Side-chain swaps in a minibinder against a GFA family protein

A phenylalanine on a strand, flanked by aliphatic side chains, marked the binding site on the target, a GFA family protein from Alphaproteobacteria. A threonine-rich loop and charged residues bordered this nonpolar patch. Every structure and every effect on binding described here came from computation, not measurement.

Target sequence: MSMVSGGCLCGRIRYTATAAPAFTGICHCRDCQRATGSAFGTVVAFPREAVTILGDLRHYQGAGDSGRSITRGFCPNCGSSLTVEVTTTPELLLLAAGTLDDPAVVHPTAEIFCDSAQPWVQLRGERRRFPRQATRR

Starting minibinder, 69 residues: MSNEEFLERGKRFYKLYRRYRRRNGGSPSALRDFFAAAKLSEEDRFMFYVFAWNAAEEGKDPDEDFDDN

In silico complex, binder last:
């Protein structure tokens, strides 16, 4: 049965997800770059109800353009970035693909904020690519 | 399908979900049930989320009605 599991670098935070992902995507925005310390973020979205997290996940609420809408969960002991959620769809929890026990099962189907992508990043495969977030003016 | 059409579908699905959620009391499984009932593709679910993300950045209340006259 496809159940995914993962956790932070130090092992103090662990999670399982018992449903298939709703989607998987790559985000090139500068916030994702900063939050992960990487060239981009890769997230796997699950219904929140399907995810069980053990351990003291700490949260940071980013300013964003509107000030308080995006929350990122991380391990306070080792710093691993684990979760993302937004106020307008609280029923979804996004898990950082790099924290999965088996990240090779991840197959991203889209990339967003591609105008912010670092010029030295070249990714294999075909995906729907968006220059910036949809509906952003 | 163009990116613009794909994005507009995401917006329509998000609005439908918000209406669905209001009618069904926001149960923990509401989103999963909606995705299954509406038979959304993975790309549709992604664009649904992108619209939700943009709405959050604009400061919109998740319970706020969206104009869809």
């Amino acid at each position: 049965m496809s159940m995914v599991s993962g956790g932070c670098l130090c092992g103090r935070i662990r999670y399982t997800a018992t449903a298939a992902p709703a989607f998987t995507g790559i985000c090139h925005c500068r916030d994702c770059q900063r939050a992960t310390g990487s060239a981009f973020g890769t997230v796997v979205a699950f219904p929140r109800e399907a995810v069980t997290i053990l351990g003291d996940l700490r949260h940071y609420q980013g300013a964003g353009d509107s000030g308080r809408s995006i929350t990122r969960g991380f391990c306070p002991n080792c710093g691993s970035s684990l979760t993302v959620e937004v106020t307008t769809t609280p029923e979804l929890l996004l898990l950082a693909a790099g924290t999965l026990d088996d990240p090779a099962v991840v197959h991203p189907t889209a990339e967003i904020f591609c105008d912010s992508a670092q010029p030295w990043v070249q990714l294999r495969g075909e995906r729907r690519r968006f220059p910036r977030q949809a509906t952003r003016r | 399908m163009s990116n613009e059409e794909f994005l507009e579908r995401g917006k329509r699905f998000y609005k439908l979900y918000r209406r669905y959620r209001r009618r069904n009391g926001g149960s923990p499984s509401a989103l999963r049930d909606f995705f299954a009932a509406a038979k959304l593709s993975e790309e549709d679910r992604f664009m649904f989320y992108v619209f939700a993300w943009n709405a959050a950045e604009e400061g919109k209340d998740p319970d706020e009605d969206f104009d869809d006259n």

Each candidate was built on and compared with the reference, the best design so far. Target residues are labelled as such; all others belong to the three-helix binder.

Phe35Leu + Tyr49Phe + Ala52Ser came out behind the starting design in the prediction. Phe35 had rested on target Ala22, Tyr49 on the patch around target Phe23, and Ala52 on target Thr88 and Thr89. The candidate could not be placed reliably, and no single swap could be blamed.

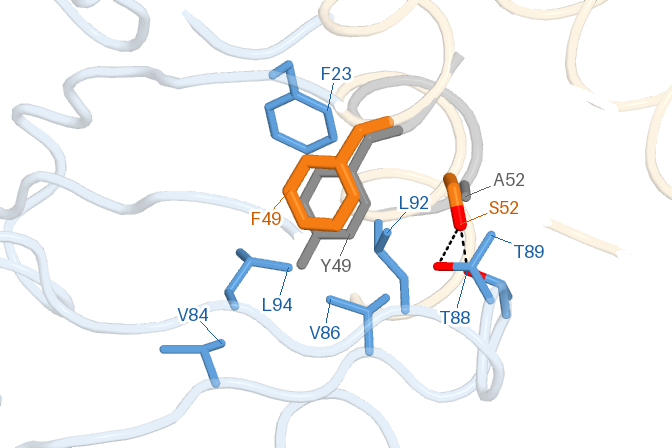
Tyr49Phe and Ala52Ser near target Phe23, Thr88 and Leu92, with old side chains gray, new ones orange and target residues blue. Each close-up shows one of several predicted models, with close polar atoms joined by dashes; the text counts only contacts that most of the models share.

Ala56Leu was a far poorer predicted binder. In helix 3, Ala56 had sat against target Thr88, its backbone hydrogen-bonded to target Ser69. No dependable pose emerged, suggesting too little room for leucine.

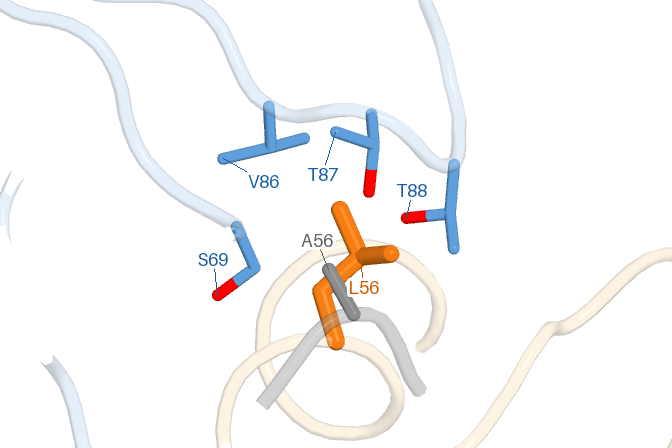
Ala56Leu laid onto the earlier pose, near target Ser69, Val86 and Thr88.

With Tyr49Leu + Val50Phe + Ala56His, predicted binding was weaker. These swaps removed a packed ring, enlarged a valine that had grazed target Ile112, and again added bulk at position 56. Crowding was plausible, but the pose was uncertain.

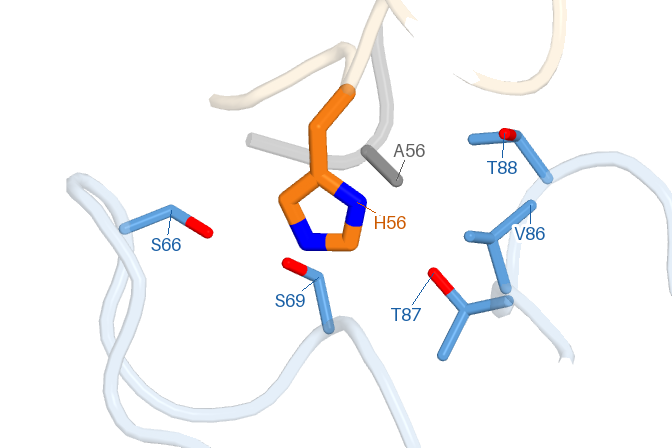
Ala56His laid onto the earlier pose, near target Ser66, Ser69 and Thr88.

Ser29Tyr + Phe48Asn was far inferior by the score. Ser29 had only brushed target Glu49, and Phe48 target Thr89. Such faint contacts did not explain why a credible binding mode disappeared.

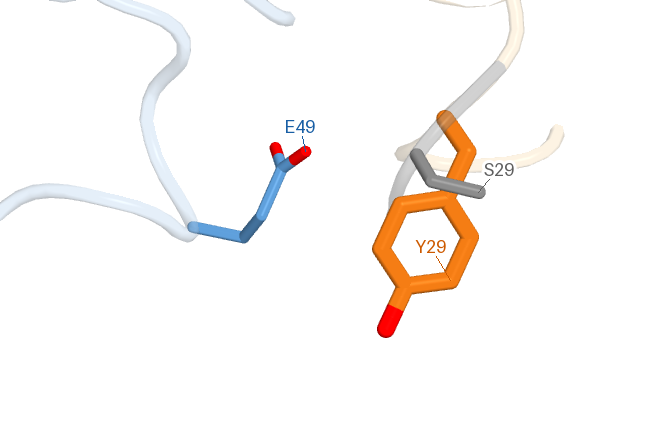
Ser29Tyr beside target Glu49.

Arg18Thr + Glu43Arg came out ahead in the prediction and became the reference. Position 18 made no lasting target contact either way, while position 43 gave up its salt bridge to target Arg128. Elsewhere, the Ser2 backbone gained a hydrogen bond to that arginine, Asn54 bonded to the backbone of target Arg132, and Glu58 met target Gln133. The benefit may have come indirectly, from the binder settling differently.

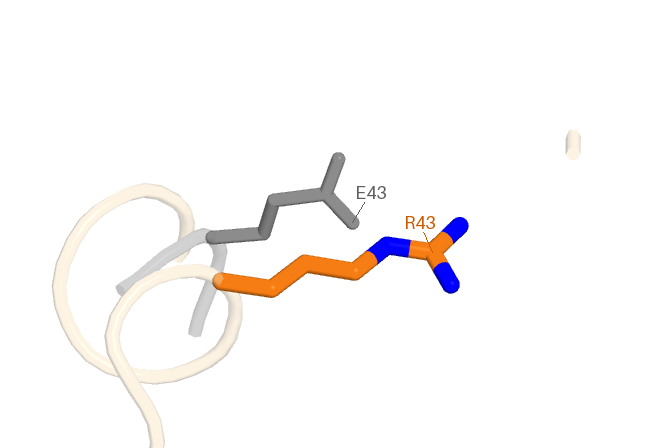
Glu43Arg, with the old binder laid onto the new pose and no target residue close enough to draw.

The modelled interface deteriorated sharply with Met1Asn + Tyr17Lys + Asn54Gln. Lys17 formed a salt bridge with target Glu91, the tyrosine's former partner, but Arg21 lost its own. The first two residues let go of target Arg128, and Gln54 traded a hydrogen bond for packing against target Phe113 and Arg132. The new charge pair seemingly just displaced an old one.

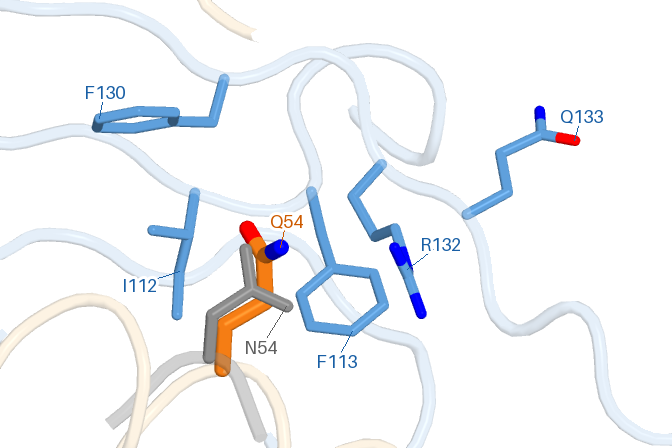
Asn54Gln near target Phe113, Arg132 and Gln133.

Phe46Asn + Val50Ala was a poorer predicted binder. Phe46 had leaned on target Thr109 and Ala110, whereas asparagine hardly reached the surface; Ala50 still met target Phe130. Reduced nonpolar coverage was a likely cost.

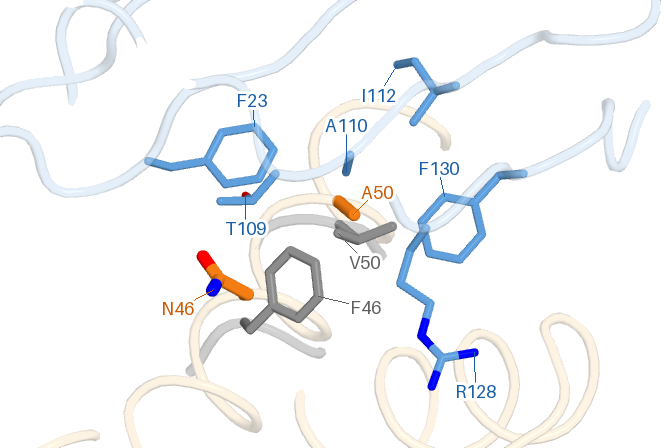
Phe46Asn and Val50Ala near target Phe23, Thr109, Ala110 and Phe130.

Asn3Leu + Arg32Leu fell far behind in the prediction. Asn3 had hydrogen-bonded to target Arg128 and the backbone of target Arg129, and Arg32 in helix 2 had paired with target Glu49. Leu3 packed against target Phe130 and Pro131, and Leu32 against target Pro47, apparently a poor exchange for those polar links.

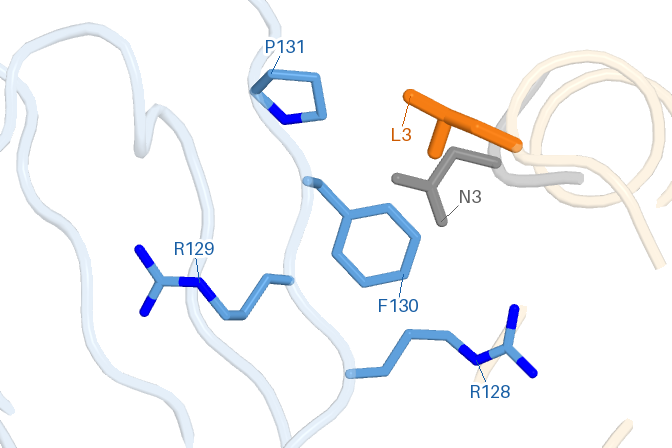
Asn3Leu near target Arg128, Arg129, Phe130 and Pro131.

Predicted binding was much weaker with Trp53Ser. In the reference, this helix 3 tryptophan covered target Phe23, Gly25, Ile26, Cys27, Val43, Leu94 and Ile112. Serine merely skimmed target Val86 and Thr88, and the binder shifted. This lone swap pointed to the broad indole ring as a hydrophobic anchor.

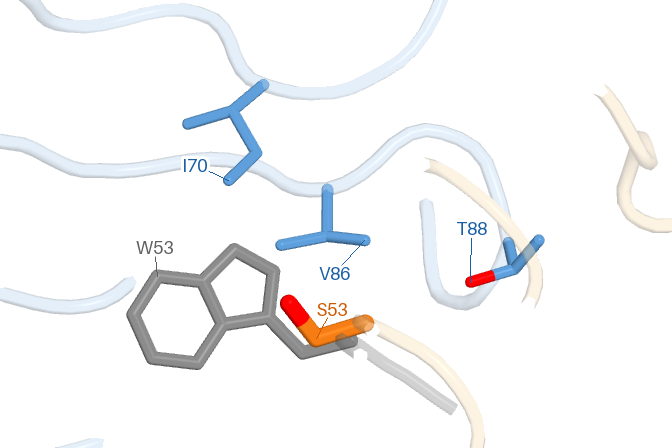
Trp53Ser, with the old binder laid onto the new pose, near target Ile70, Val86 and Thr88.

By the score, Leu7Phe + Phe48Arg + Phe51Tyr was greatly inferior. Phe7 kept the leucine's contact with target Phe130, and position 51 stayed off the target. Arg48 replaced packing on target Thr89 with hydrogen bonds to it and the backbone of target Thr88. However, Tyr14 and Tyr17 lost their hydrogen bonds to the same loop, perhaps outweighing the new ones.

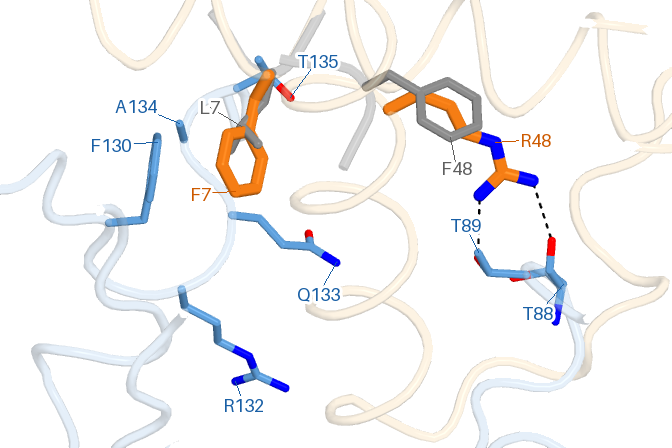
Leu7Phe and Phe48Arg near target Thr88, Thr89, Phe130 and Ala134.

Phe48Ala was a much poorer predicted binder. Removing the ring that lay against target Thr89 left no trustworthy pose. Every candidate lacking Phe48 had fared badly, so the ring may also have supported the binder's own fold.

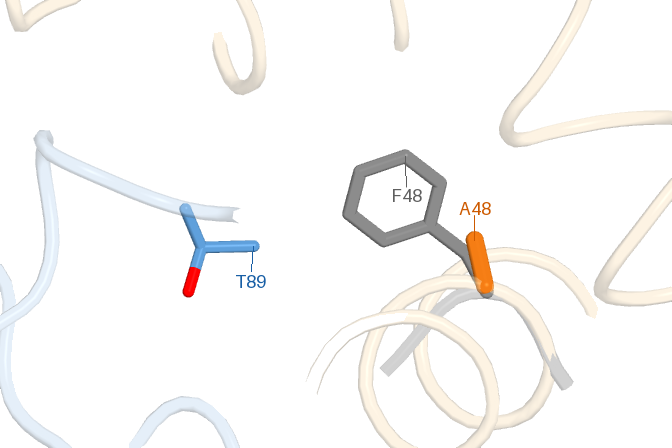
Phe48Ala beside target Thr89.

With Ala52Lys + Asn54Ser, the modelled interface deteriorated greatly. Lysine reached target Val86, Thr88 and Thr89, but Tyr14 and Phe48 lost their packing on those threonines, as though crowded out. Ser54 touched target Ile112 and Gln133 but lacked the asparagine's bond to target Arg132.

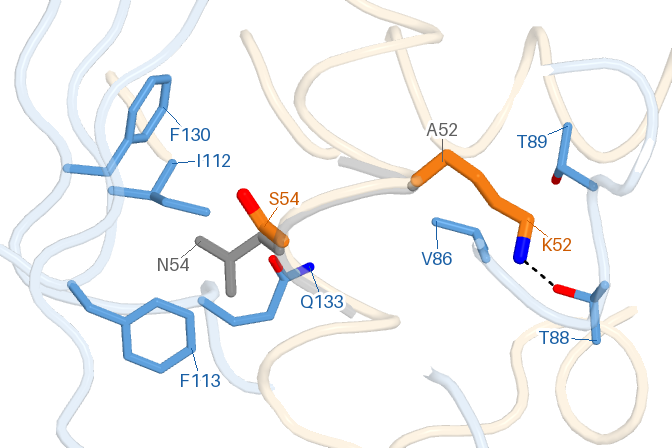
Ala52Lys and Asn54Ser near target Thr88, Thr89, Ile112 and Gln133.

Tyr49Met + Ala52Tyr + Lys60Tyr came out far behind in the prediction. Tyr49 had covered target Ala22, Phe23 and Leu92, while Lys60, in a loop, had scarcely met target Gln133. Losing that ring or crowding position 52 could have been responsible, though no reliable pose showed which.

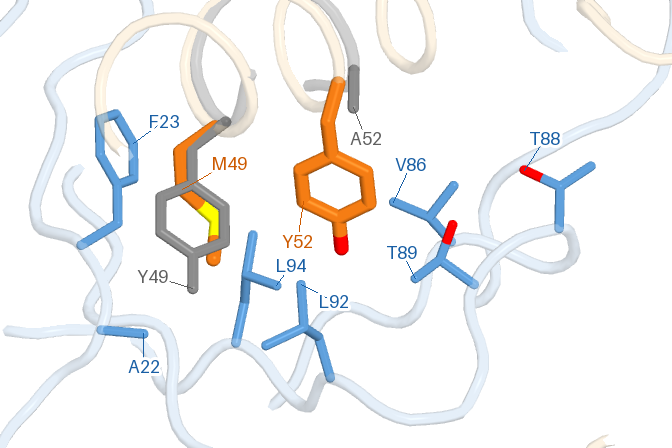
Tyr49Met and Ala52Tyr near target Ala22, Phe23, Thr88 and Leu92.

Leu31Tyr + Arg32Glu + Glu58Leu made predicted binding far weaker. Leu31 had nestled against target Glu91 and Leu92, and Glu58 against target Phe113 and Gln133. Reversing the charge at position 32 probably turned attraction to target Glu49 into repulsion, but the candidate's placement was unresolved.

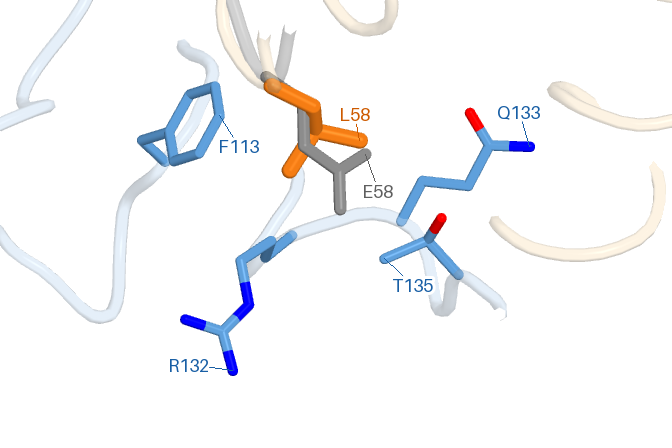
Glu58Leu near target Phe113, Arg132 and Gln133.

Ala52Ser alone was a better predicted binder and was carried forward. Serine kept the backbone hydrogen bond to target Thr88, while Asn54 lost its bond to target Arg132, so the contacts did not explain the gain. The same swap had been part of the first candidate, showing that a losing combination can include a swap that helps in another setting.

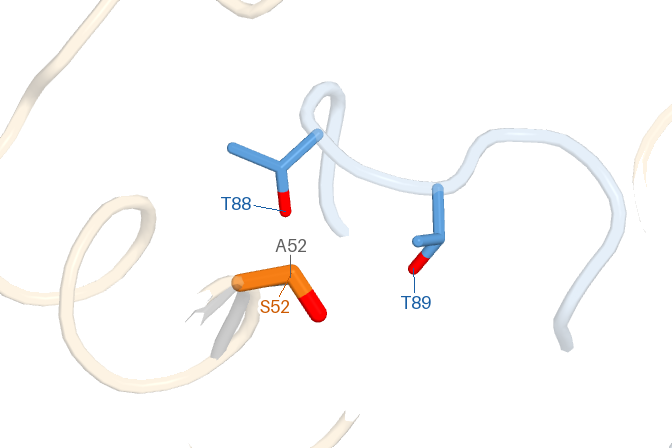
Ala52Ser beside target Thr88 and Thr89.

Val50Asn + Trp53Tyr + Ala55Ser proved far inferior by the score. Tyrosine retained part of the tryptophan's footprint but missed target Ile26, Cys27 and Leu94. Asn50 put a polar amide where valine had met target Phe23 and Phe130, and position 55 lost a glancing contact with target Thr88. Poorer hydrophobic packing was the likeliest cause.

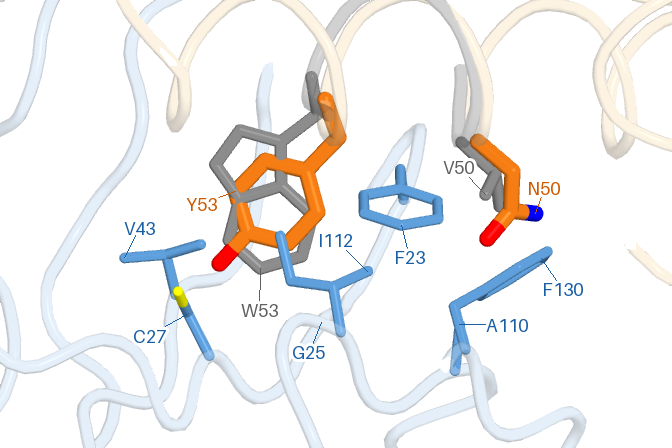
Val50Asn and Trp53Tyr near target Phe23, Cys27, Ile112 and Phe130.

The modelled interface improved with Phe51Trp + Asn54Met + Glu57His, which became the reference. Where Asn54 had touched only target Gln133, flexible, nonpolar methionine also reached target Ile112, Phe113 and Phe130. His57 kept the glutamate's contacts with target Cys27, Ile70 and Phe113 but not Ile112, and position 51 still had no steady partner. Methionine offered the most visible explanation, although it was never tested alone.

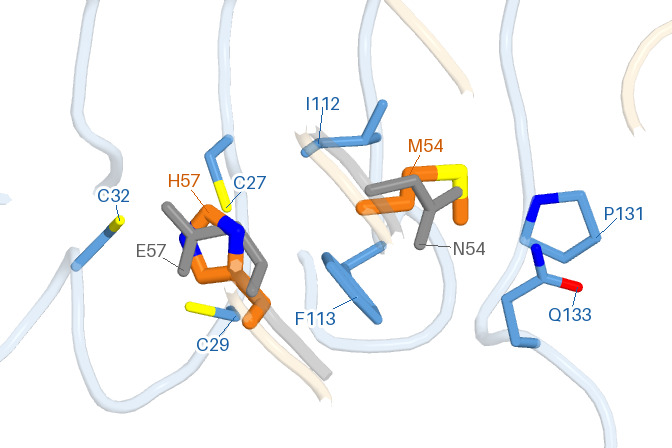
Asn54Met and Glu57His near target Cys27, Ile112, Phe113 and Gln133.

Asp33Asn left predicted binding about the same, and the reference stood. Neither side chain at this helix 2 position held a target contact, consistent with its charge mattering little.

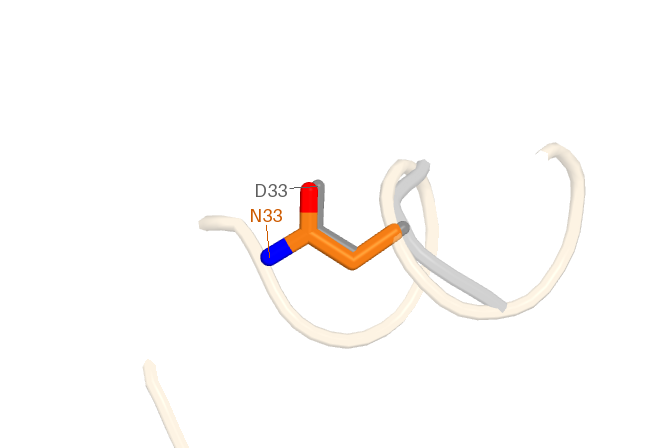
Asp33Asn, with no target residue close enough to draw.

The best design carried Arg18Thr + Glu43Arg + Phe51Trp + Ala52Ser + Asn54Met + Glu57His. It was a far better predicted binder than the start, with a confidently modelled interface.

Final sequence: MSNEEFLERGKRFYKLYTRYRRRNGGSPSALRDFFAAAKLSERDRFMFYVWSWMAAHEGKDPDEDFDDN

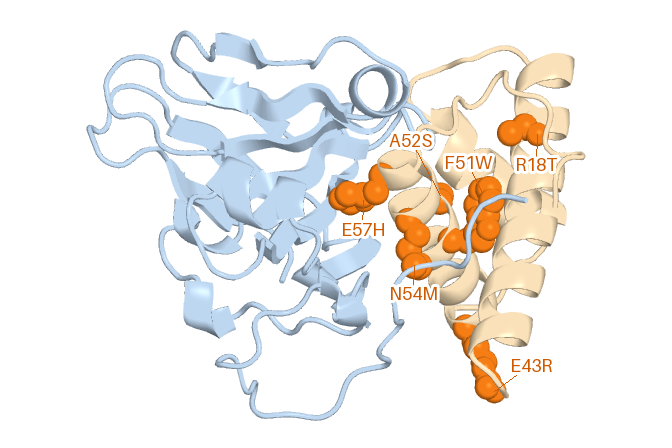
The final complex, with the target pale blue, the binder pale orange and side chains that differ from the start as orange spheres.

Overall, the predictions favored a hydrophobic face on helix 3, centred on Trp53 over target Phe23 and its neighbors. Aromatic Phe46 and Tyr49 and nonpolar Val50 extended that face, and the best design added Met54 toward target Ile112, Phe113 and Phe130. Beside the loop around target Thr88, they favored a ring at position 48 and small side chains at 52 and 56, serine and alanine respectively.

At the rim, the preferred designs kept polar partners: Asn3 for target Arg128, Tyr14 for target Thr88, Tyr17 and Arg21 for target Glu91, and Arg32 for target Glu49. The predictions argued against shrinking Trp53 or Phe48 and enlarging Ala56. With less certainty, because those swaps came in groups, they also disfavored bulk at position 52, polar residues at 46 and 50, and trading the rim's hydrogen bonds and salt bridges for nonpolar contact.